The starting design was a helical minibinder of 74 residues, set against a C2 Aida-type domain-containing protein from Mytilus galloprovincialis. All structures and binding effects described here were computed, and none was measured.

Target: MYYRTQHSSDNEDDRQEKVKGSLLPKPVSYGGLPMLTIRVEKIGLKDAVSYIDPVITVSVKDASGSDMTAPQDTPIAMNKEGSYLIYNVDVFVQKCIDSLPLGFAIFFELKHYKPKKKDVSTKCWAFMEKDEIKEGQAALELYKKPTDFKRKKLNLLTVKPLYLHVKLLINI

Starting binder: QRLPLPELSEEEIEILRSGKGEAFNRLIRKLWRRFPEYRQYFYQNNPEFYYSSSDSDEDSLFRRYSEFLLQLLQ

Predicted starting complex, target first:
Amino acid sequence: MYYRTQHSSDNEDDRQEKVKGSLLPKPVSYGGLPMLTIRVEKIGLKDAVSYIDPVITVSVKDASGSDMTAPQDTPIAMNKEGSYLIYNVDVFVQKCIDSLPLGFAIFFELKHYKPKKKDVSTKCWAFMEKDEIKEGQAALELYKKPTDFKRKKLNLLTVKPLYLHVKLLINI
Amino acid sequence: QRLPLPELSEEEIEILRSGKGEAFNRLIRKLWRRFPEYRQYFYQNNPEFYYSSSDSDEDSLFRRYSEFLLQLLQ
Repeated sequence: MYYRTQHSSDNEDDRQEKVKGSLLPKPVSYGGLPMLTIRVEKIGLKDAVSYIDPVITVSVKDASGSDMTAPQDTPIAMNKEGSYLIYNVDVFVQKCIDSLPLGFAIFFELKHYKPKKKDVSTKCWAFMEKDEIKEGQAALELYKKPTDFKRKKLNLLTVKPLYLHVKLLINI
Repeated sequence: QRLPLPELSEEEIEILRSGKGEAFNRLIRKLWRRFPEYRQYFYQNNPEFYYSSSDSDEDSLFRRYSEFLLQLLQ
């Protein structure tokens, strides 16, 4: 369920835009080119209720960590079930799979508002490498911040069975 | 129940037996992701990880998972 804003102001307009996220529409595809859709289903966290304005930023990076497409933010999660924040939104990768270079990866960053810092901070992250992309469900382990786009420092956030759950669709 | 057994080369088995290093860390994480159905059985055999705090050492998790997979291949 999506909450409406309670107040109207210049600052509330910025917050309303963040509530909706920055997901991009399905790109125009040319026939025969495989396009990836990522359904971001839910993320399991210890103390999931404690996160303020929790958003997942989805990015596609080359081997050097440079963006291949514009990063996309989910809406703020409005539903929680046990230890899980529920998103159930589709993220349309804006380039066909064949145009992405060897060594590319998809990154997922959980971001939340920290009142003490008065800013958004990354809590944890997950990734999928090119050779792991196939249709179906995936349950990705979560790593401690900071995000390492070169994947050299992989420190688990938790050893509990709490994951980022996604579903991949590849359409031609 | 019948779980698909991983088909691992002798080189991959030796990497799993080492339990450490960059090649091990890459292989064990790929297996962890490729066979999510094994995780349920792993936690049944290693329930301390299910109930532990988030501060548990990741090396212990993946080393134990490697041992679990090697036992399945026997």

From the binder's second helix, Arg33 formed salt bridges with target Glu132 and Glu141. Helices three to five laid mostly hydrophobic side chains against a target loop bearing Leu156, Val159 and Pro161.

## Candidate 1: Tyr43Val, Ser56Phe, Leu61Trp

Binder Tyr43 hydrogen-bonded to the backbone of target Val159 and rested on Pro161, binder Leu61 touched Val159, and binder Ser56 had no lasting contact. The candidate ranked worse than the start, which remained the parent sequence. The binder shifted, with Val43 against target Val159 and Trp61 against Leu156 and Val159. Either the lost hydrogen bond or the bulkier tryptophan could have been responsible.

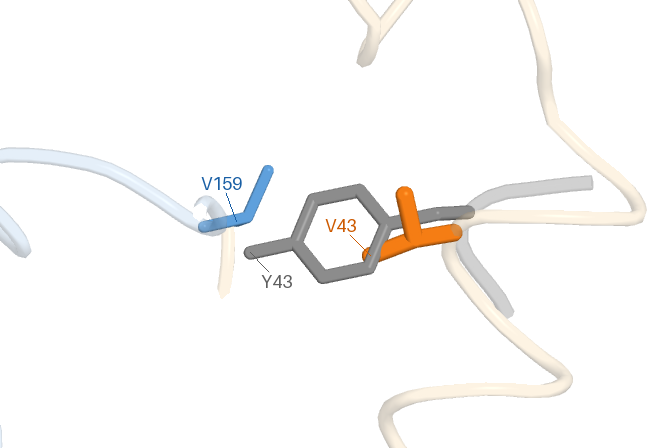
Tyr43Val beside target Val159, with the old binder overlaid on the new pose (old side chain gray, new orange, target blue). Dashes in these pictures mark polar contacts in a single prediction; the text counts only contacts that most of the models share.

## Candidate 2: Trp32Arg

Trp32, in the binder's second helix, lay against target Tyr163. Arginine was superior by the score and entered the parent sequence. It formed a salt bridge with target Glu141, while binder Arg33 gave up its own bridge there and hydrogen-bonded to target Tyr143. A positive charge probably suited this acidic patch better than an aromatic ring.

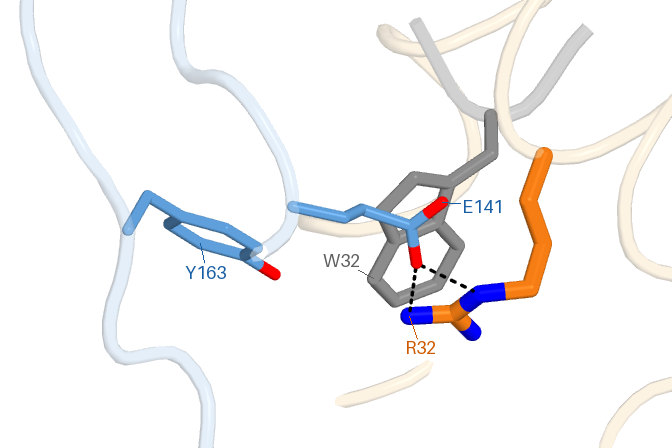
Trp32Arg with target Glu141 and Tyr163.

## Candidate 3: Arg29Trp, Tyr50Lys, Ser53Thr

Binder Arg29 touched target Leu154 and hydrogen-bonded to its backbone, Tyr50 met target Pro161, and Ser53 had no regular partner. The candidate ranked level with the parent sequence and was not kept. Trp29 and Lys50 preserved the old contacts, and Thr53 grazed target Lys46, suggesting that these positions tolerated varied side chains.

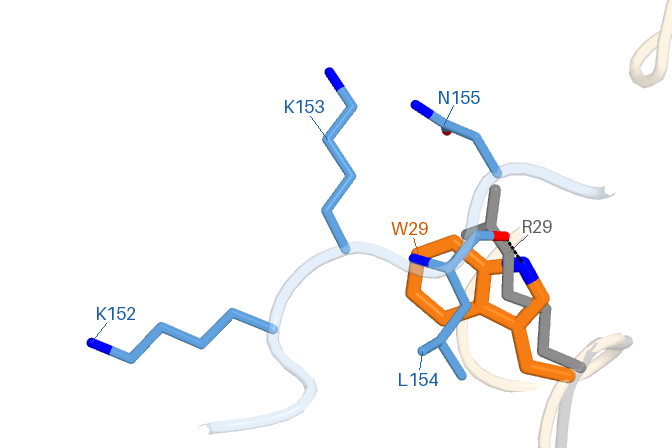
Arg29Trp beside target Lys152 through Asn155.

## Candidate 4: Arg29Ile, Arg33Tyr, Arg39Ile

These binder arginines hydrogen-bonded to the target backbone at Leu154, Phe127 and Ala139, respectively, and Arg33 also paired with target Glu132. Replacing them ranked far worse. The binder could not be placed reliably, so its new contacts were unknown. Removing so much positive charge beside an acidic surface was a plausible cause.

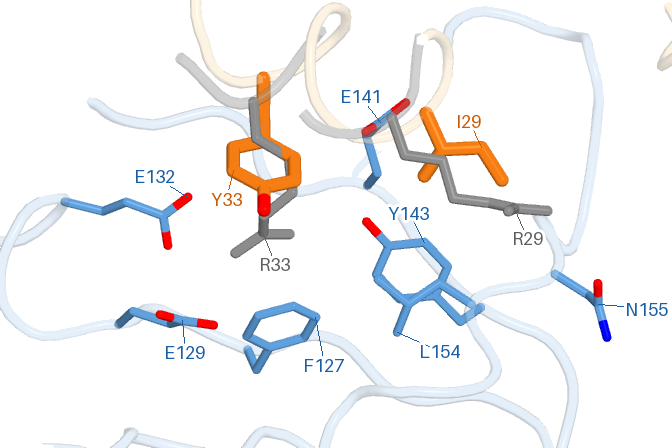
Arg33Tyr and Arg29Ile overlaid on the earlier pose, near target Phe127, Glu132 and Leu154.

## Candidate 5: Arg33Asn

Binder Arg33 engaged target Phe127, Glu132 and Tyr143. Asparagine proved inferior by the score. It made only a hydrogen bond to Glu132, and binder Arg29 left target Leu154 for Phe127, Glu129 and Glu132. The short, neutral amide apparently lacked the reach and charge to stand in for arginine.

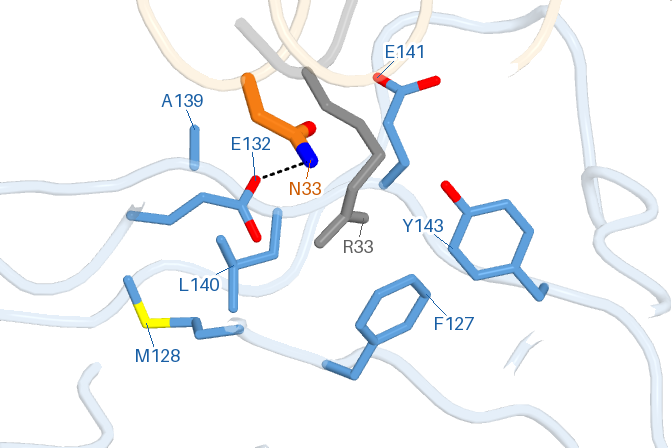
Arg33Asn among target Phe127, Glu132, Glu141 and Tyr143.

## Candidate 6: Arg39Trp, Tyr43Glu, Phe49Ile

Binder Arg39 contacted target Ala139 and Tyr163, Tyr43 spanned target Val159 to Pro161, and Phe49 leaned on Val159. This combination ranked far worse. Trp39 and Glu43 both hydrogen-bonded to target Tyr163, while Ile49 lost steady contact. The new bonds seemingly could not replace the backbone bonds and aromatic packing.

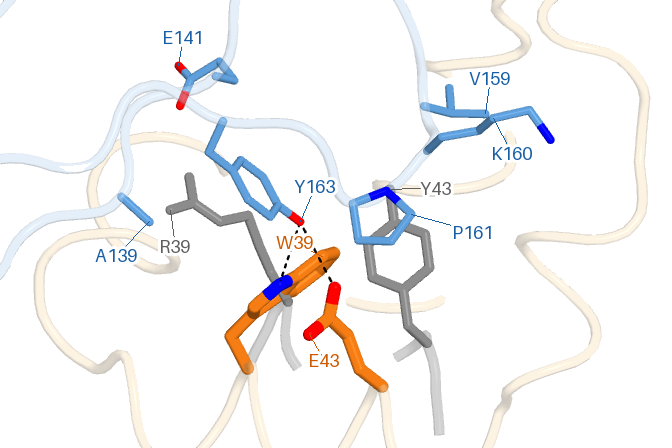
Tyr43Glu and Arg39Trp near target Ala139, Val159, Pro161 and Tyr163.

## Candidate 7: Arg33Glu

This change reversed the charge of the binder residue paired with target Glu132. The result was far inferior by the score. Glu33 found no stable partner, the binder shifted, and its Arg29 and Arg39 lost their bonds to the target backbone. Repulsion from the target's glutamates would explain why an acid cost more than neutral asparagine.

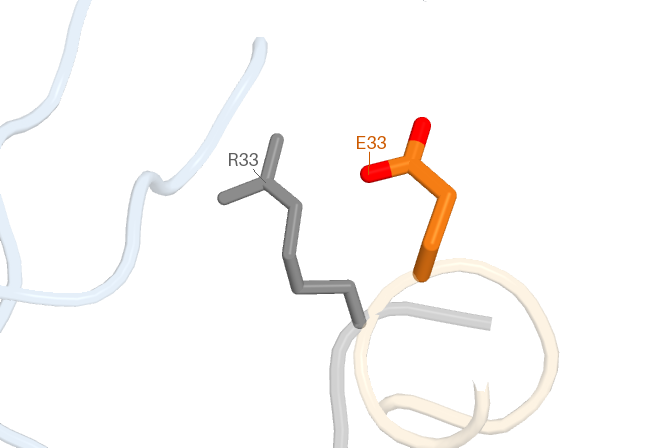
Arg33Glu, with the old binder overlaid on the new pose and no target residue close enough to draw.

## Candidate 8: Arg34Lys, Tyr50Ala, Ser56Phe

In the binder, Arg34 had no lasting contact, Tyr50 in helix four rested on target Pro161, and loop residue Ser56 brushed target Val159. The candidate ranked better, and all three changes joined the parent sequence. Ala50 still touched Pro161, and its backbone now hydrogen-bonded to target Lys160. Lys34 and Phe56 made no new contacts. The smaller alanine may have let the backbone approach, although no change was tested alone.

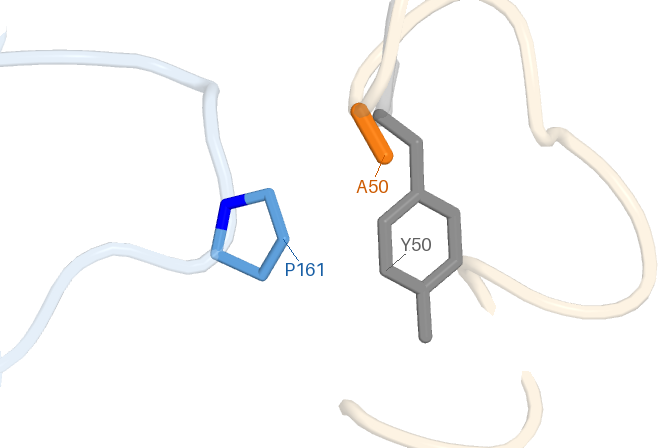
Tyr50Ala against target Pro161.

## Candidate 9: Tyr43Asp, Phe49Tyr, Phe62Leu

These binder aromatics covered the target loop, Tyr43 at Val159 to Pro161, Phe49 at Val159 and Phe62 at Leu156. By the score, the replacements were far inferior. Tyr49 kept its contact, but Leu62 lost Leu156. Asp43 touched target Pro161 and bonded to Tyr163 instead of the Val159 backbone. Thinner hydrophobic cover probably contributed.

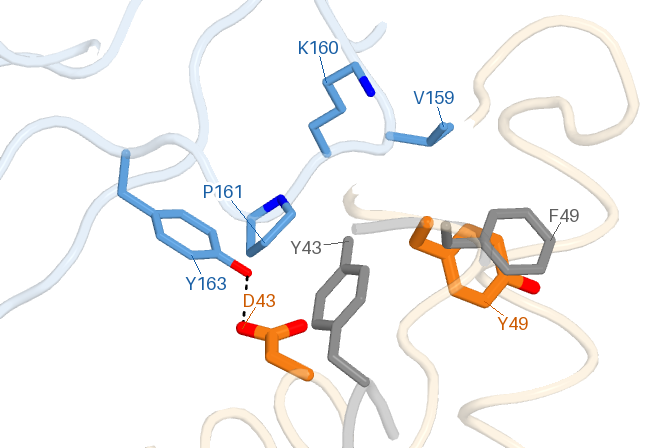
Tyr43Asp and Phe49Tyr with target Val159, Lys160, Pro161 and Tyr163.

## Candidate 10: Glu58Gln

Glu58, in the binder's fifth helix, lay against target Leu156 and hydrogen-bonded to its backbone. The ranking hardly moved, and glutamate stayed. Gln58 made the same contacts, so the negative charge appeared dispensable.

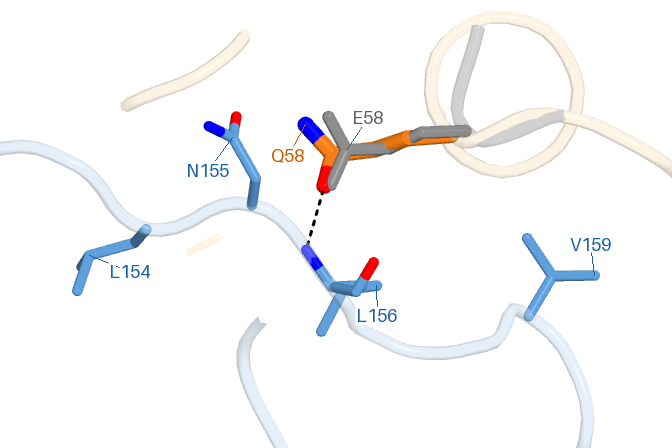
Glu58Gln near target Leu154, Asn155, Leu156 and Val159.

## Candidate 11: Glu12Asp

Glu12, in the binder's first helix, made no sustained contact with the target. Aspartate was comparable by the score and was not adopted. It also stayed clear of the target, which likely explained why a shorter acid mattered little.

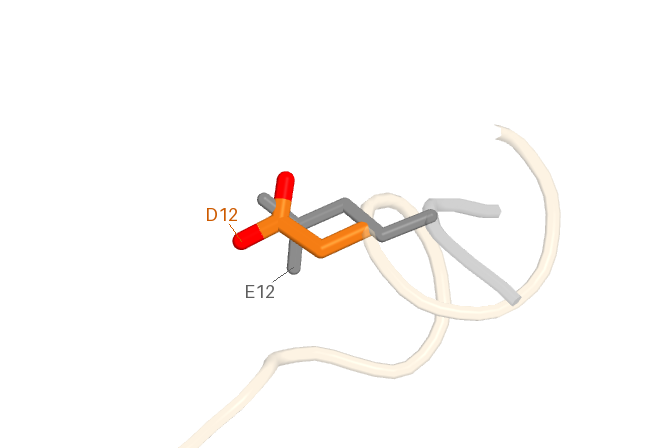
Glu12Asp, with no target residue near enough to show.

## Candidate 12: Tyr51Asp

Binder Tyr51 only skimmed target Lys160. The candidate ranked about the same, leaving the parent sequence intact. The backbones of binder Asp51 and Ser54 bonded to Lys160 while that of Ser52 let go, perhaps an even exchange.

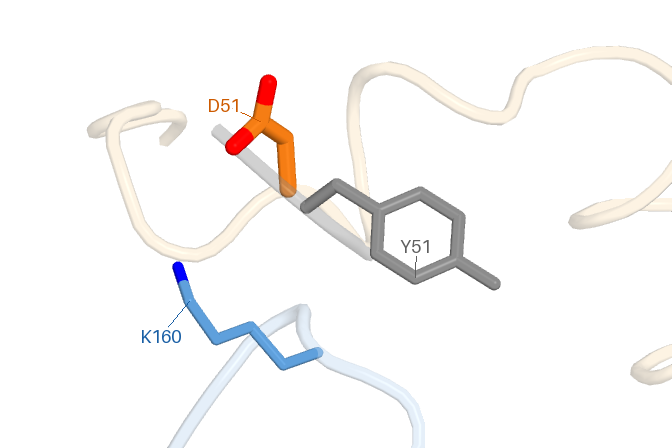
Tyr51Asp beside target Lys160.

## Candidate 13: Arg32Tyr, Phe49Ile, Ser52Asp

Binder Arg32 paired with target Glu141, Phe49 touched target Val159, and the Ser52 backbone bonded to target Lys160. Together the changes ranked far worse. Tyr32 lay against target Glu141 and Tyr163, hydrogen-bonding to the latter, while Ile49 held its contact and Asp52 disengaged. Binder Arg33 returned from target Tyr143 to Glu141. Losing the charge at position 32 was a likely factor, given candidate 2, but the other changes may have added to the cost.

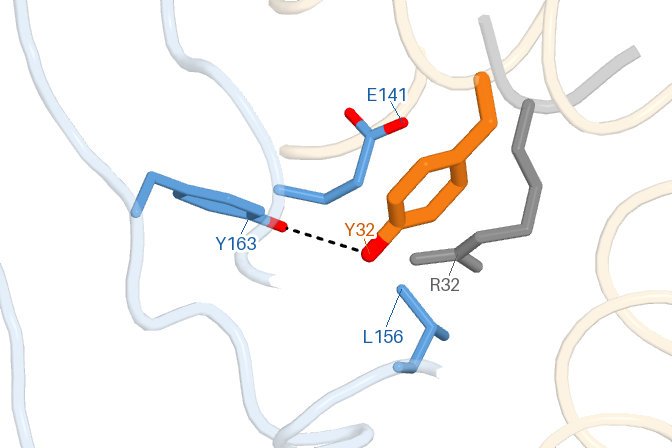
Arg32Tyr with target Glu141, Leu156 and Tyr163.

## Candidate 14: Ser60Asp

Ser60, in the binder's fifth helix, had no consistent target partner. The change was essentially neutral by the score and was set aside. Asp60 had no partner either. The backbone bond from binder Ser52 to target Lys160 disappeared, hinting that it was not essential.

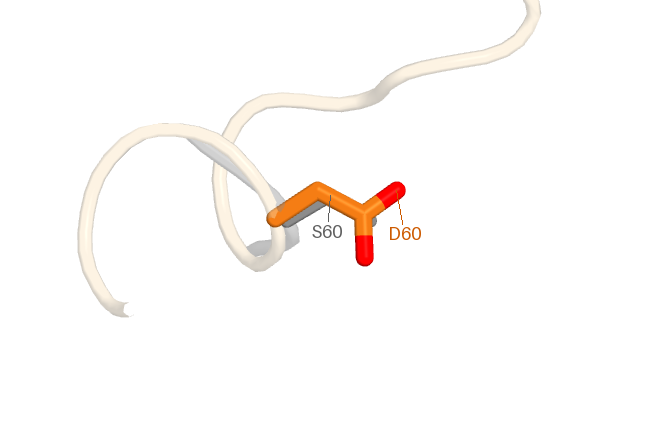
Ser60Asp, with no target residue within drawing range.

## Candidate 15: Ala50Gln

Binder Ala50 touched target Pro161 and bonded through its backbone to target Lys160. Glutamine ranked about equally, so alanine remained. Gln50 kept the packing without the hydrogen bond, which cast doubt on that bond as the explanation for candidate 8.

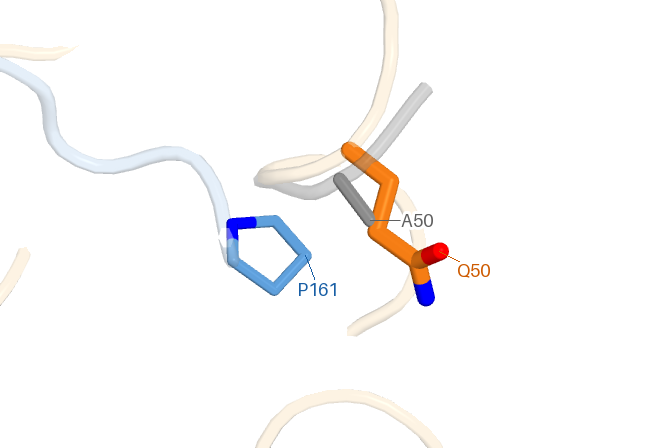
Ala50Gln next to target Pro161.

## Candidate 16: Arg29Gln

Binder Arg29 rested against target Leu154 and bonded to its backbone. The candidate was on a par with the parent sequence and was not carried forward. Gln29 reproduced both interactions, suggesting that they needed no positive charge.

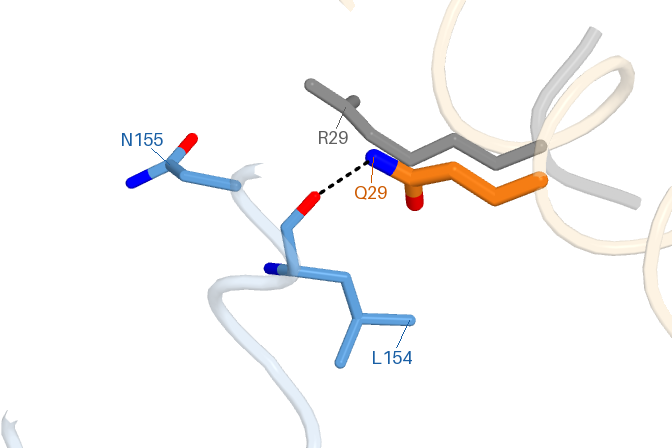
Arg29Gln with target Leu154 and Asn155.

## Candidate 17: Arg39Met, Leu61Ile, Phe62Tyr

Binder Arg39 bonded to the target's Ala139 backbone, lay on Tyr163 and by now also paired with Glu141. Binder Leu61 and Phe62 met target Val159 and Leu156, respectively. The candidate was far inferior by the score. Ile61 and Tyr62 kept those contacts, but Met39 merely grazed Tyr163, and binder Arg32 lost its salt bridge. This pointed toward the loss of Arg39 without isolating it.

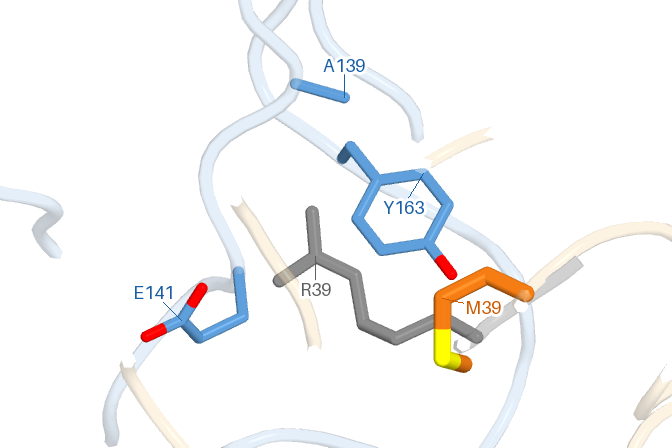
Arg39Met near target Ala139, Glu141 and Tyr163.

## Candidate 18: Leu61Ala

Leu61, in the binder's fifth helix, sat against target Val159. With alanine there, the design ranked far worse. Ala61 made no lasting contact, and the binder took a different pose. Leucine's hydrophobic bulk probably helped hold this helix on the target loop.

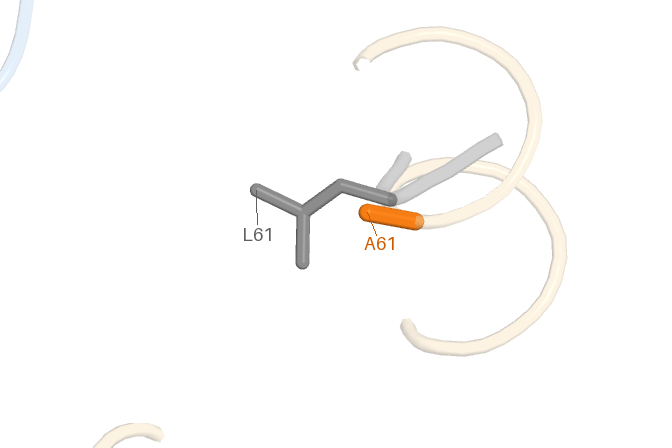
Leu61Ala, with the old binder overlaid on the new pose and no target residue close enough to appear.

## The resulting design

The best design was candidate 8, carrying Trp32Arg, Arg34Lys, Tyr50Ala and Ser56Phe. It ranked far better than the start, and its interface was predicted with confidence.

Final binder: QRLPLPELSEEEIEILRSGKGEAFNRLIRKLRRKFPEYRQYFYQNNPEFAYSSSDFDEDSLFRRYSEFLLQLLQ

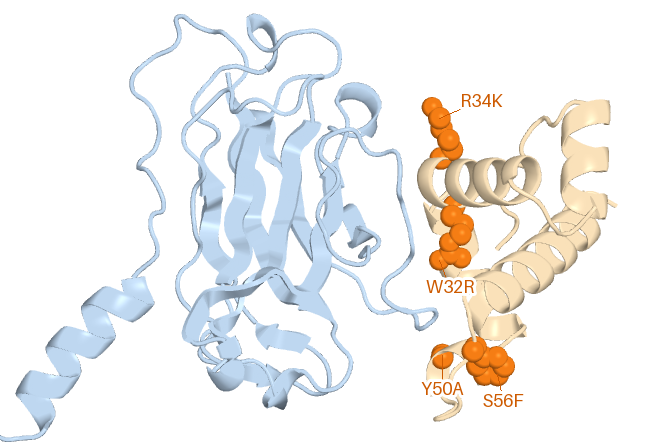
The whole final complex, with the target pale blue, the binder pale orange and side chains that differ from the start as orange spheres.

The predictions favored long, positive side chains facing target Glu132 and Glu141, with arginine at binder positions 32, 33 and, less directly tested, 39. Along the target loop from Leu156 to Pro161 they favored hydrophobic cover, most clearly from binder Leu61. Support for the binder's aromatic Tyr43, Phe49 and Phe62 came only from combined changes. Binder positions 29 and 58 hydrogen-bonded to the target backbone and accepted neutral glutamine, while position 50 tolerated varied side chains. The choices to avoid, by these predictions, were a short neutral or acidic residue at 33, alanine at 61, and combinations that removed Arg32, Arg39 or Tyr43.